# Side-chain swaps in a minibinder against a Xanthomarina HU family protein

The target was an HU family DNA-binding protein from Xanthomarina.

Target sequence: MVKIKSITKRNPQDLLAPERYYAQAVYSGSVDLNELAYFASKQSTVSKADCYAVIISLLELITYNLSEGKIVRMGDLGNFRVSVSSVGQDLEEDLTTAAVKKAKILFSPGADLNAMLKSLKYSKVQG

Starting binder sequence: SEEEERDLERARQIFERKRERARAERRRRLEAGEDPEEVLARFEKRMELLNYYQQKFENFIIEMYAEEENQ

Computed backbone of the complex, before any changes:
């Protein structure tokens, strides 16, 4: 169940129009990698240290393959890729690697995450 | 503790095998005729990444055993 709260937004095209109310997610805390490794170890014969070893090795491999320009596909979880933004150039021959302004990671959810979203339930917090 | 030392040594062995694979990849790329400056730059970045993640793993092990002692 995802909690939502009310926020207001103004129409930037009509500053005299009344603000409208929109939903924004409110997070009920976090689960870190330590907790995930602990629960994975309790559900298996694998120690907490070994669970963490596998996770850390996977993180290193994800980071390395993304740095090599590869799309990292994690099955039903989804996929990761690097995206870049650029300054513009008037001529194609003037475009060099120096035109790259920033890089970011894009994540595309896979089937399991999308299925969870379709069945997601909400509750409104009062405040 | 003896368990902590085993887990730390295991972490070192895991990351040493990763370094060996990275060195083999560097050698393979040089033998295949790839640009030596590019191959070296890629190798150095990979080694920095391995060092970073090895440190994270070892710190996790140390903190895990410190929490057990405080119980």
């Amino acid at each position: 169940m995802v909690k939502i709260k009310s926020i207001t937004k103004r129409n930037p095209q009509d500053l005299l129009a009344p603000e409208r109310y929109y939903a924004q997610a409110v997070y009920s805390g976090s689960v870190d990698l330590n907790e995930l490794a602990y629960f994975a170890s309790k559900q298996s014969t694998v120690s907490k240290a070994d669970c963490y070893a596998v996770i850390i090795s996977l993180l290193e491999l994800i980071t390395y393959n993304l740095s090599e320009g590869k799309i990292v596909r994690m099955g039903d979880l989804g996929n990761f890729r690097v995206s870049v933004s650029s300054v513009g150039q008037d001529l194609e021959e003037d475009l060099t690697t120096a035109a790259v302004k920033k890089a970011k990671i894009l994540f595309s959810p896979g089937a399991d995450l999308n299925a969870m979203l379709k069945s997601l339930k909400y509750s409104k917090v009062q405040g | 503790s003896e368990e902590e030392e085993r887990d730390l040594e295991r972490a070192r062995q895991i990351f040493e095998r990763k370094r060996e694979r990275a060195r083999a990849e560097r050698r393979r790329r040089l033998e295949a005729g790839e640009d030596p400056e590019e191959v070296l730059a890629r190798f150095e970045k990979r080694m920095e990444l391995l060092n970073y993640y090895q440190q994270k793993f070892e710190n996790f092990i140390i903190e895990m055993y410190a929490e057990e002692e405080n119980q």

All complexes were modelled, and the binding outcomes drawn from them are predictions rather than measurements.

1. Swapping phenylalanine 60 to methionine, in the binder's second helix, was predicted to be neutral. The aromatic ring had rested against target Asn34, Lys48 and Tyr52, whereas the flexible methionine kept Tyr52 and turned toward Leu33 and Ile56. Elsewhere, binder Asp7 met target Ala49, and binder Arg29 lost its salt bridge to target Glu68. Gains and losses apparently balanced, and the starting design remained the incumbent.

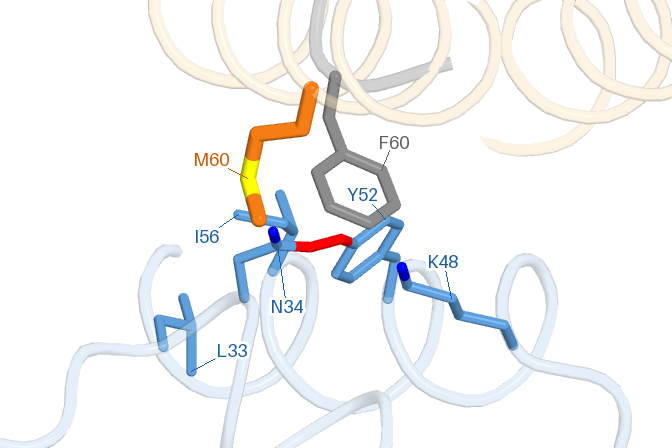
Binder phenylalanine 60 to methionine, with the old side chain in gray, the new one in orange, and target Leu33, Asn34, Lys48, Tyr52 and Ile56 in blue. The close-ups each come from a single predicted structure, whose polar contacts are dashed; the text counts only contacts that most of the models share.

2. Changing lysine 18 to arginine, arginine 42 to lysine and glutamate 67 to aspartate gave a poorer predicted binder. In the incumbent, Lys18 on the first helix bonded to target Ser57 and Glu60, Arg42 paired with target Glu68, and Glu67 only grazed target Asn34. Every charge was conserved, which suggests that side-chain length or shape mattered, but the variant could not be placed reliably on the target and no single swap could be blamed.

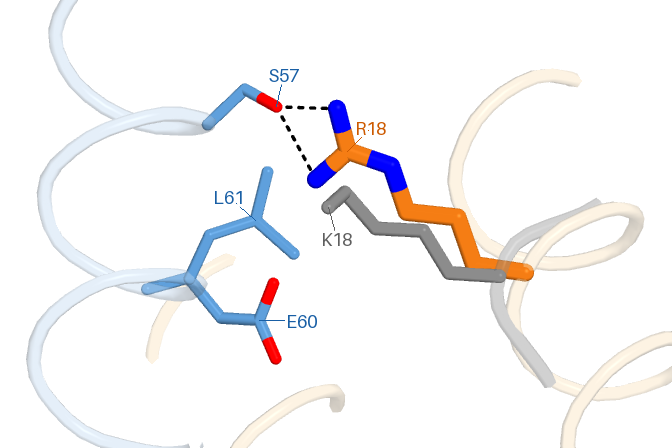
Binder lysine 18 to arginine, beside target Ser57, Glu60 and Leu61.

3. Phenylalanine 60 to methionine together with methionine 64 to glutamate was expected to reduce affinity. Binder Met64 had lain against target Lys48 and Ala49, next to the patch covered by Phe60; the new arrangement was uncertain. Because the swap at position 60 had been neutral alone, the glutamate was the likelier cause. A carboxylate may be a poor substitute for nonpolar packing, even with a target lysine nearby.

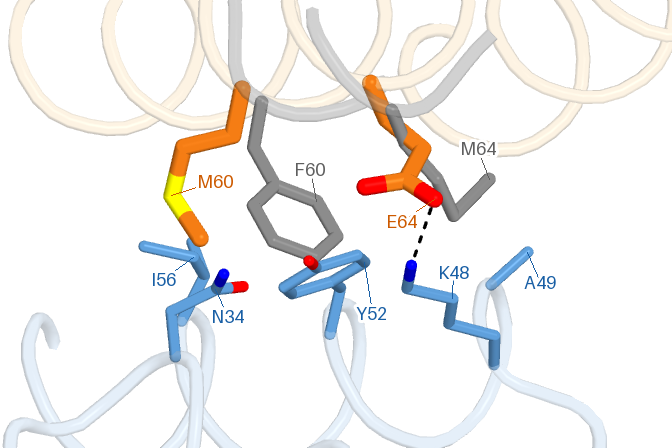
Binder phenylalanine 60 to methionine and methionine 64 to glutamate, with target Asn34, Lys48, Ala49, Tyr52 and Ile56.

4. The swap of leucine 49 to isoleucine, in the second helix, was predicted to be beneficial. Both isomers sat against target Glu60, Thr63 and Tyr64, although binder Arg42 now packed against its salt-bridge partner, target Glu68. Branching closer to the backbone may have suited this stretch of target helix, but the contacts offered little explanation. The variant became the incumbent.

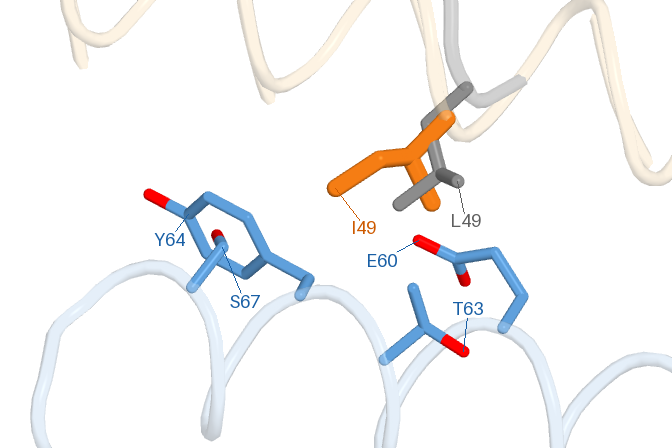
Binder leucine 49 to isoleucine, against target Glu60, Thr63, Tyr64 and Ser67.

5. Changing phenylalanine 60 to leucine left predicted affinity about the same. Leucine gave up target Asn34 and Lys48, retained Tyr52 and reached Ile56, while binder Met64 gained target Tyr52 and binder Asp7 gained target Ala49. As with methionine, a nonaromatic hydrophobic side chain seemed sufficient here. The incumbent kept Phe60.

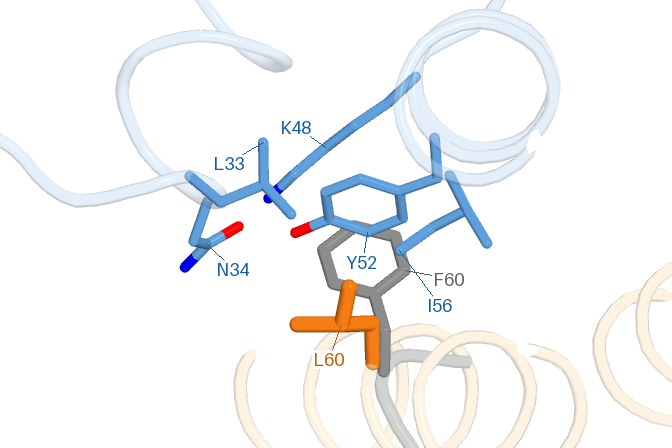
Binder phenylalanine 60 to leucine, among target Leu33, Asn34, Lys48, Tyr52 and Ile56.

6. A variant combining lysine 18 to arginine, phenylalanine 57 to histidine and phenylalanine 60 to alanine was a far poorer predicted binder. The incumbent's Phe57 covered target Tyr52, Ala53 and Ile56, its Phe60 also leaned on Tyr52, and its Lys18 paired with target Glu60. No dependable model of the new complex emerged. Making one ring polar and removing its neighbor plausibly dismantled a hydrophobic patch, though the arginine may also have contributed.

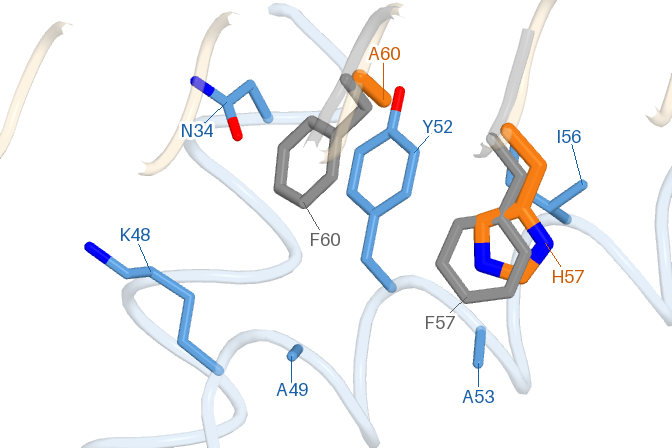
Binder phenylalanine 57 to histidine and phenylalanine 60 to alanine, with target Asn34, Lys48, Ala49, Tyr52, Ala53 and Ile56.

7. Swapping arginine 42 to leucine and arginine 46 to glutamate was expected to reduce affinity sharply. These arginines, a turn apart on the second helix, had formed salt bridges with target Glu68 and Glu60, respectively, and Arg46 had also lain along target Tyr64. The variant's position on the target was unresolved. Removing both positive charges and adding a negative one probably spoiled the match to this acidic surface.

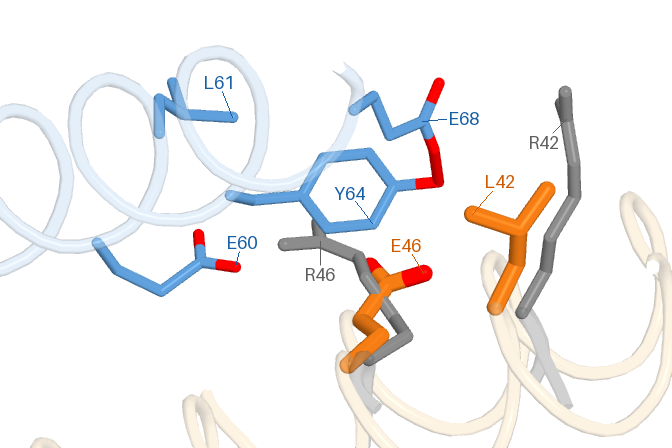
Binder arginine 42 to leucine and arginine 46 to glutamate, facing target Glu60, Leu61, Tyr64 and Glu68.

8. Leucine 50 to serine was predicted to be deleterious. The leucine had packed against target Glu60, and serine hydrogen-bonded to that residue instead. However, binder Arg46 lost its salt bridge to Glu60, and binder Lys18 no longer packed against target Ser57. The small hydroxyl side chain apparently could not compensate for the missing bulk and the disturbance around it.

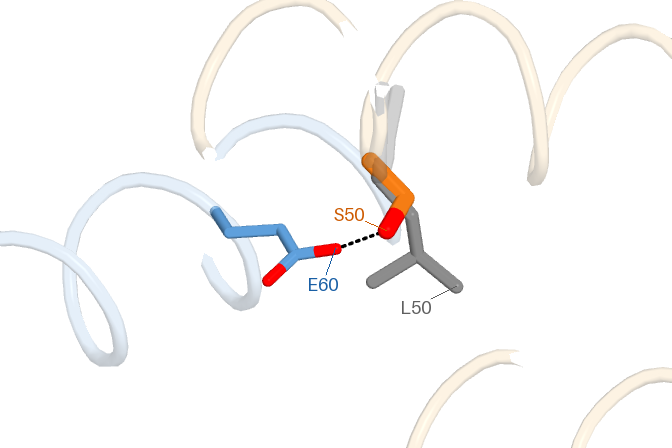
Binder leucine 50 to serine, next to target Glu60.

9. Together, arginine 46 to histidine and phenylalanine 57 to leucine were expected to enhance affinity. His46 replaced the salt bridge to target Glu60 with a hydrogen bond and stayed against Tyr64. Leu57 covered target Tyr52, Ala53 and Ile56, just as the ring had. Binder Asp7 touched target Ala49 but also approached the like-charged Asp50. Either new side chain might have fitted more comfortably, and this variant could not separate them. Both passed into the new incumbent.

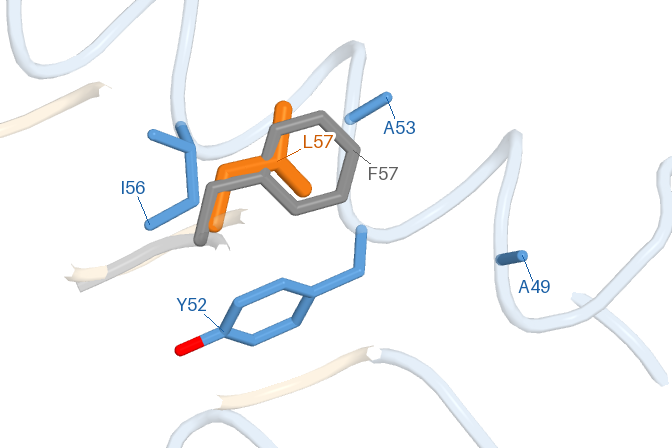
Binder phenylalanine 57 to leucine, over target Ala49, Tyr52, Ala53 and Ile56.

10. Changing tyrosine 53 to leucine was predicted to be strongly deleterious. From the middle of the second helix, Tyr53 had spanned target Ile56, Leu59, Glu60 and Thr63, with a hydrogen bond to Thr63. The leucine variant could not be positioned with confidence. Leucine has neither the ring's reach nor its hydroxyl, and either loss could have mattered.

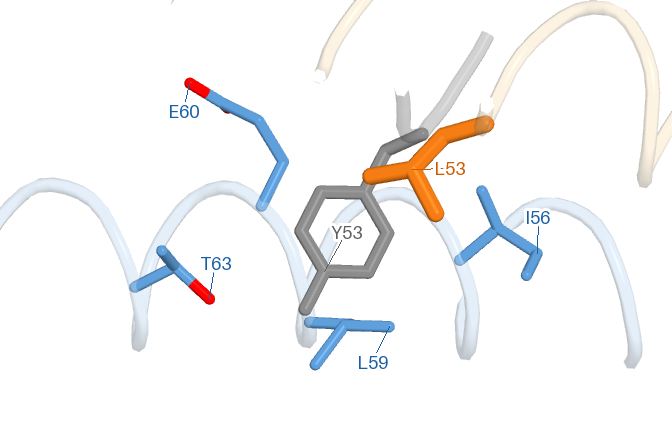
Binder tyrosine 53 to leucine, with target Ile56, Leu59, Glu60 and Thr63.

11. The first-helix swap of phenylalanine 15 to aspartate produced a poorer predicted binder. Phe15 had only brushed target Ile56 and Glu60, and aspartate made no lasting contact, yet the salt bridge from binder Lys18 to target Glu60 disappeared. The ring may have supported neighboring side chains, or the new negative charge may have competed for the lysine.

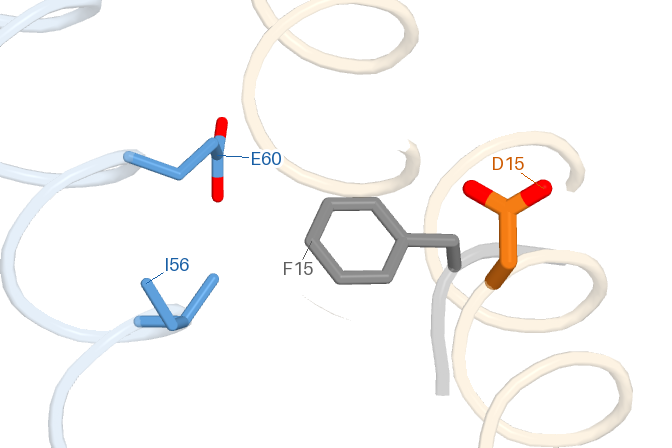
Binder phenylalanine 15 to aspartate, near target Ile56 and Glu60.

12. Arginine 42 to tyrosine was expected to reduce affinity. The tyrosine hydrogen-bonded to target Tyr64 and lay against both Tyr64 and Glu68, but it could not reproduce the arginine's salt bridge to Glu68. Charge pairing appeared to be worth more at this end of the interface than added aromatic contact.

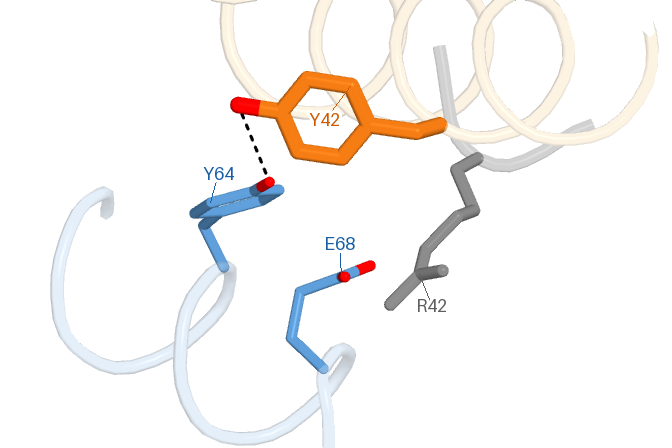
Binder arginine 42 to tyrosine, beside target Tyr64 and Glu68.

13. Swapping phenylalanine 60 to tyrosine and methionine 64 to isoleucine was predicted to be neutral. Tyr60 exchanged target Asn34 and Lys48 for Leu33 and Ile56 while retaining Tyr52. Ile64 preserved the methionine's contacts with target Lys48 and Ala49 and added Tyr52. This end of the second helix seemed to accept large, mostly nonpolar side chains of several shapes. The incumbent was unchanged.

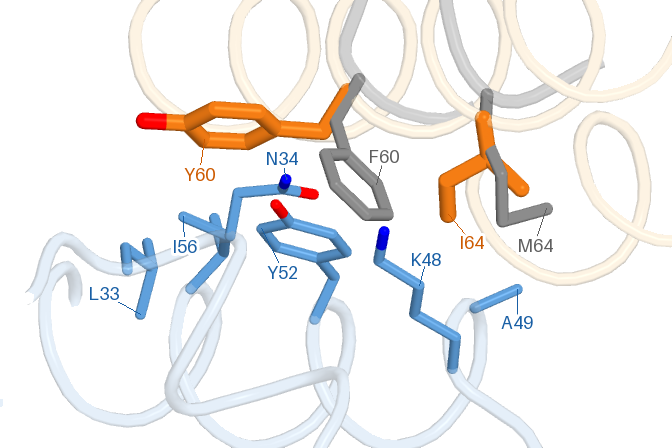
Binder phenylalanine 60 to tyrosine and methionine 64 to isoleucine, with target Leu33, Asn34, Lys48, Ala49, Tyr52 and Ile56.

14. Pairing leucine 57 to phenylalanine with phenylalanine 60 to alanine yielded a poorer predicted binder. The restored Phe57 met the same target residues as leucine, namely Tyr52, Ala53 and Ile56. Ala60 reached only Tyr52, leaving target Asn34 and Lys48, while binder Phe15 settled against target Ile56. Lost bulk at position 60 was a plausible cause, but the reversal at position 57 could also have counted.

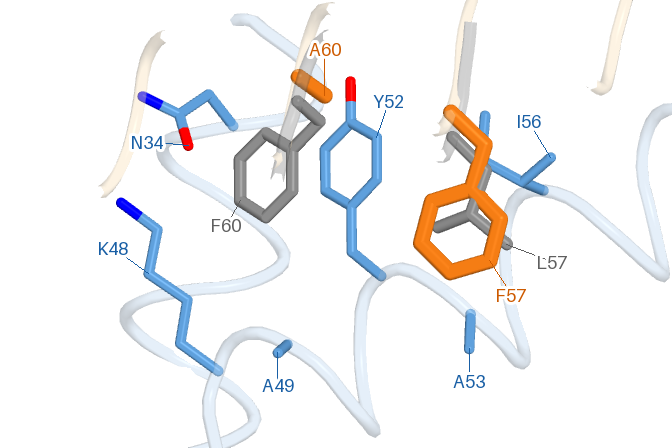
Binder leucine 57 to phenylalanine and phenylalanine 60 to alanine, with target Asn34, Lys48, Ala49, Tyr52, Ala53 and Ile56.

15. The combination of isoleucine 14 to leucine, glutamate 44 to arginine and phenylalanine 60 to leucine was predicted to be beneficial. Position 14 skimmed target Ala53 and Ser57 before and after, and position 44 never held a steady contact. Leu60 traded target Asn34 and Lys48 for Ile56 and kept Tyr52, which binder Met64 now also touched. Binder Asp7 no longer sat close to target Asp50. Since Leu60 alone had been neutral in an earlier background, the other swaps may have contributed, perhaps by easing charge repulsion, but none was tested separately here. All three entered the incumbent.

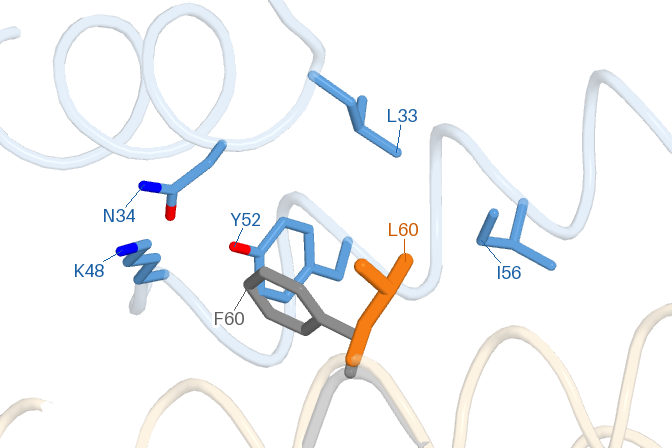
Binder phenylalanine 60 to leucine, shown with target Leu33, Asn34, Lys48, Tyr52 and Ile56.

16. Changing leucine 57 to alanine was expected to reduce affinity greatly. The remaining methyl group touched target Ile56 but fell short of Tyr52 and Ala53. Binder Leu14 and Phe15 closed on target Ala53 and Ile56, respectively, while binder Ile49 lost target Thr63 and binder Asp7 again neared target Asp50. These adjustments apparently could not replace a large hydrophobic side chain at position 57.

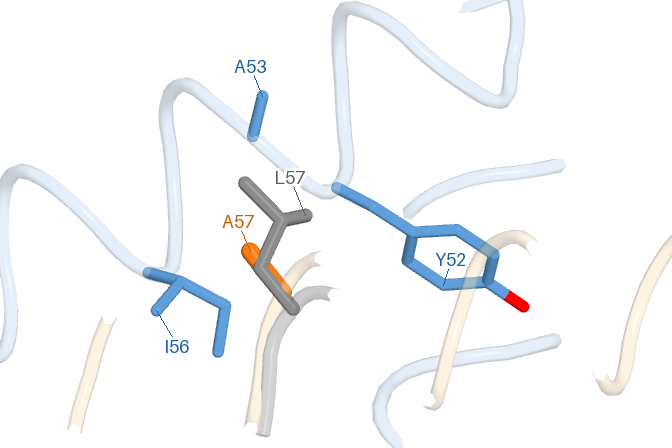
Binder leucine 57 to alanine, opposite target Tyr52, Ala53 and Ile56.

17. Glutamate 48 to arginine, in the second helix, gave a better predicted binder. Neither side chain engaged the target steadily. One turn away, however, binder Lys45 gained hydrogen bonds to target Ser67, including its backbone, and a salt bridge to Glu68. Glu48 may have held the lysine back along its own helix, so that reversing the charge released it toward the target. This variant took over as the incumbent.

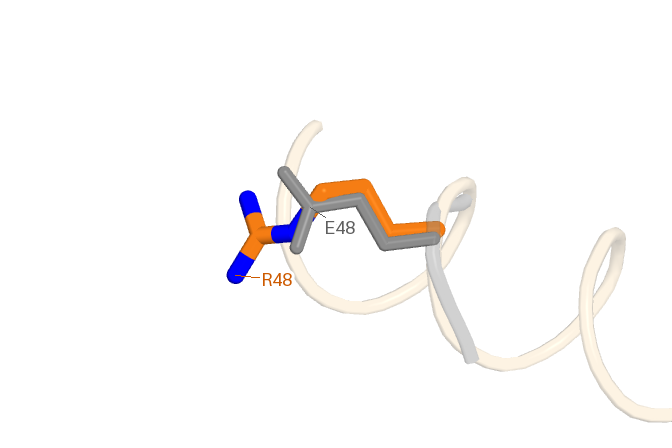
Binder glutamate 48 to arginine, with no target residue near enough to be drawn.

18. Swapping histidine 46 to arginine was predicted to be deleterious. Arginine turned the hydrogen bond with target Glu60 back into a salt bridge and stayed against Tyr64, and binder Lys45 added packing against target Glu68. These contacts did not explain the decline. The compact histidine may simply have fitted better, and its advantage here suggests that it contributed to the gain in variant 9.

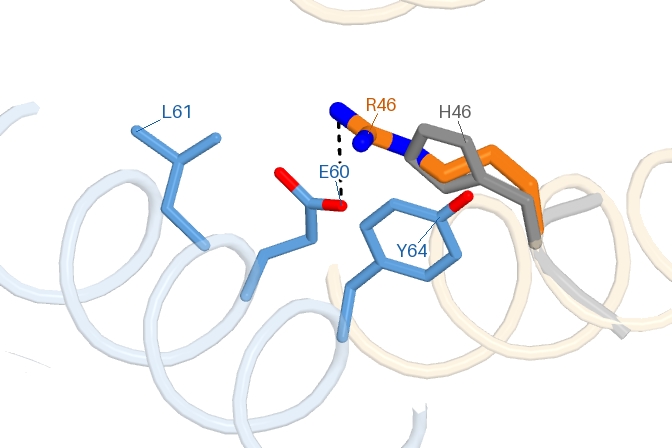
Binder histidine 46 to arginine, alongside target Glu60, Leu61 and Tyr64.

19. Phenylalanine 15 to leucine with arginine 42 to asparagine made a far poorer predicted binder. Leu15 lost the ring's glancing contact with target Ile56 and Glu60. Asn42 hydrogen-bonded to target Tyr64 but surrendered both packing and charge pairing with Glu68, which formed a salt bridge with binder Arg29. The result agreed with the other replacements of Arg42, although the share due to position 15 was unknown.

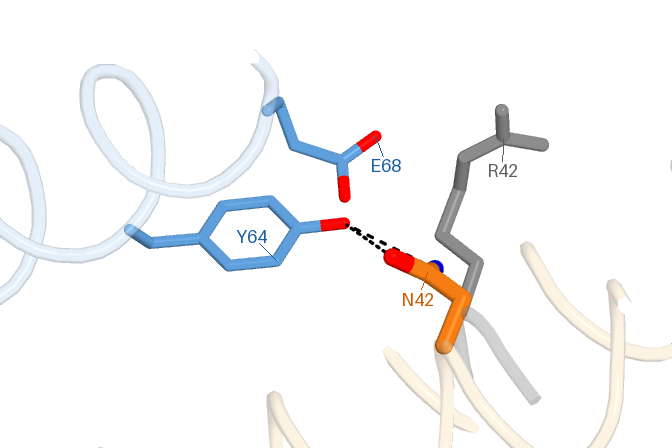
Binder arginine 42 to asparagine, near target Tyr64 and Glu68.

The best design overall was variant 17, a far better predicted binder than the starting design, with a confidently modelled interface. It carried Leu14, Arg44, His46, Arg48, Ile49, Leu57 and Leu60 in place of the original residues.

Final binder sequence: SEEEERDLERARQLFERKRERARAERRRRLEAGEDPEEVLARFRKHMRILNYYQQKLENLIIEMYAEEENQ

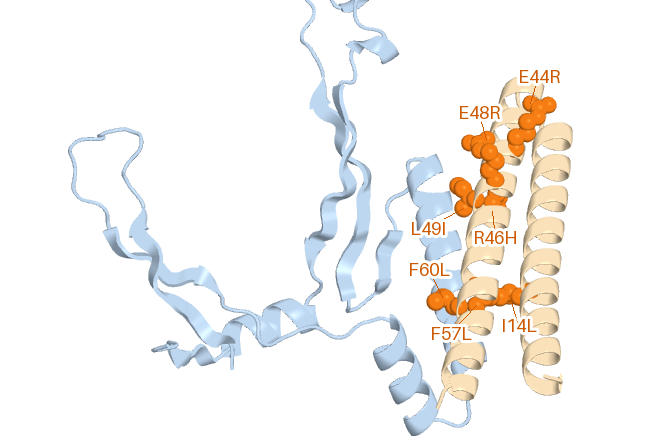
The whole final complex, with the target in pale blue, the binder in pale orange and the side chains that differ from the start as orange spheres.

For this target, the predictions favored a hydrophobic stripe along the binder's second helix. Its center needed tyrosine at position 53, spanning target Ile56, Leu59 and Glu60 and hydrogen-bonding to Thr63, and a bulky nonpolar residue such as leucine at 57, covering target Tyr52, Ala53 and Ile56. Isoleucine was preferred to leucine at 49, and leucine to serine at 50. Positions 60 and 64 accepted several sizable hydrophobic side chains.

Around target Glu60 and Glu68, the predictions favored particular polar partners on the binder: lysine at 18, arginine at 42, histidine at 46, and a Lys45 that reached the target when position 48 was arginine. They argued against replacing Arg42 or Phe15, shrinking positions 53 or 60 as far as leucine and alanine, respectively, cutting 57 to alanine, and placing acidic residues at 15, 46, 48 or 64. The preference at 18 and the cautions against Ala60, Glu46 and Glu64 were less certain, because they rested on variants with more than one swap.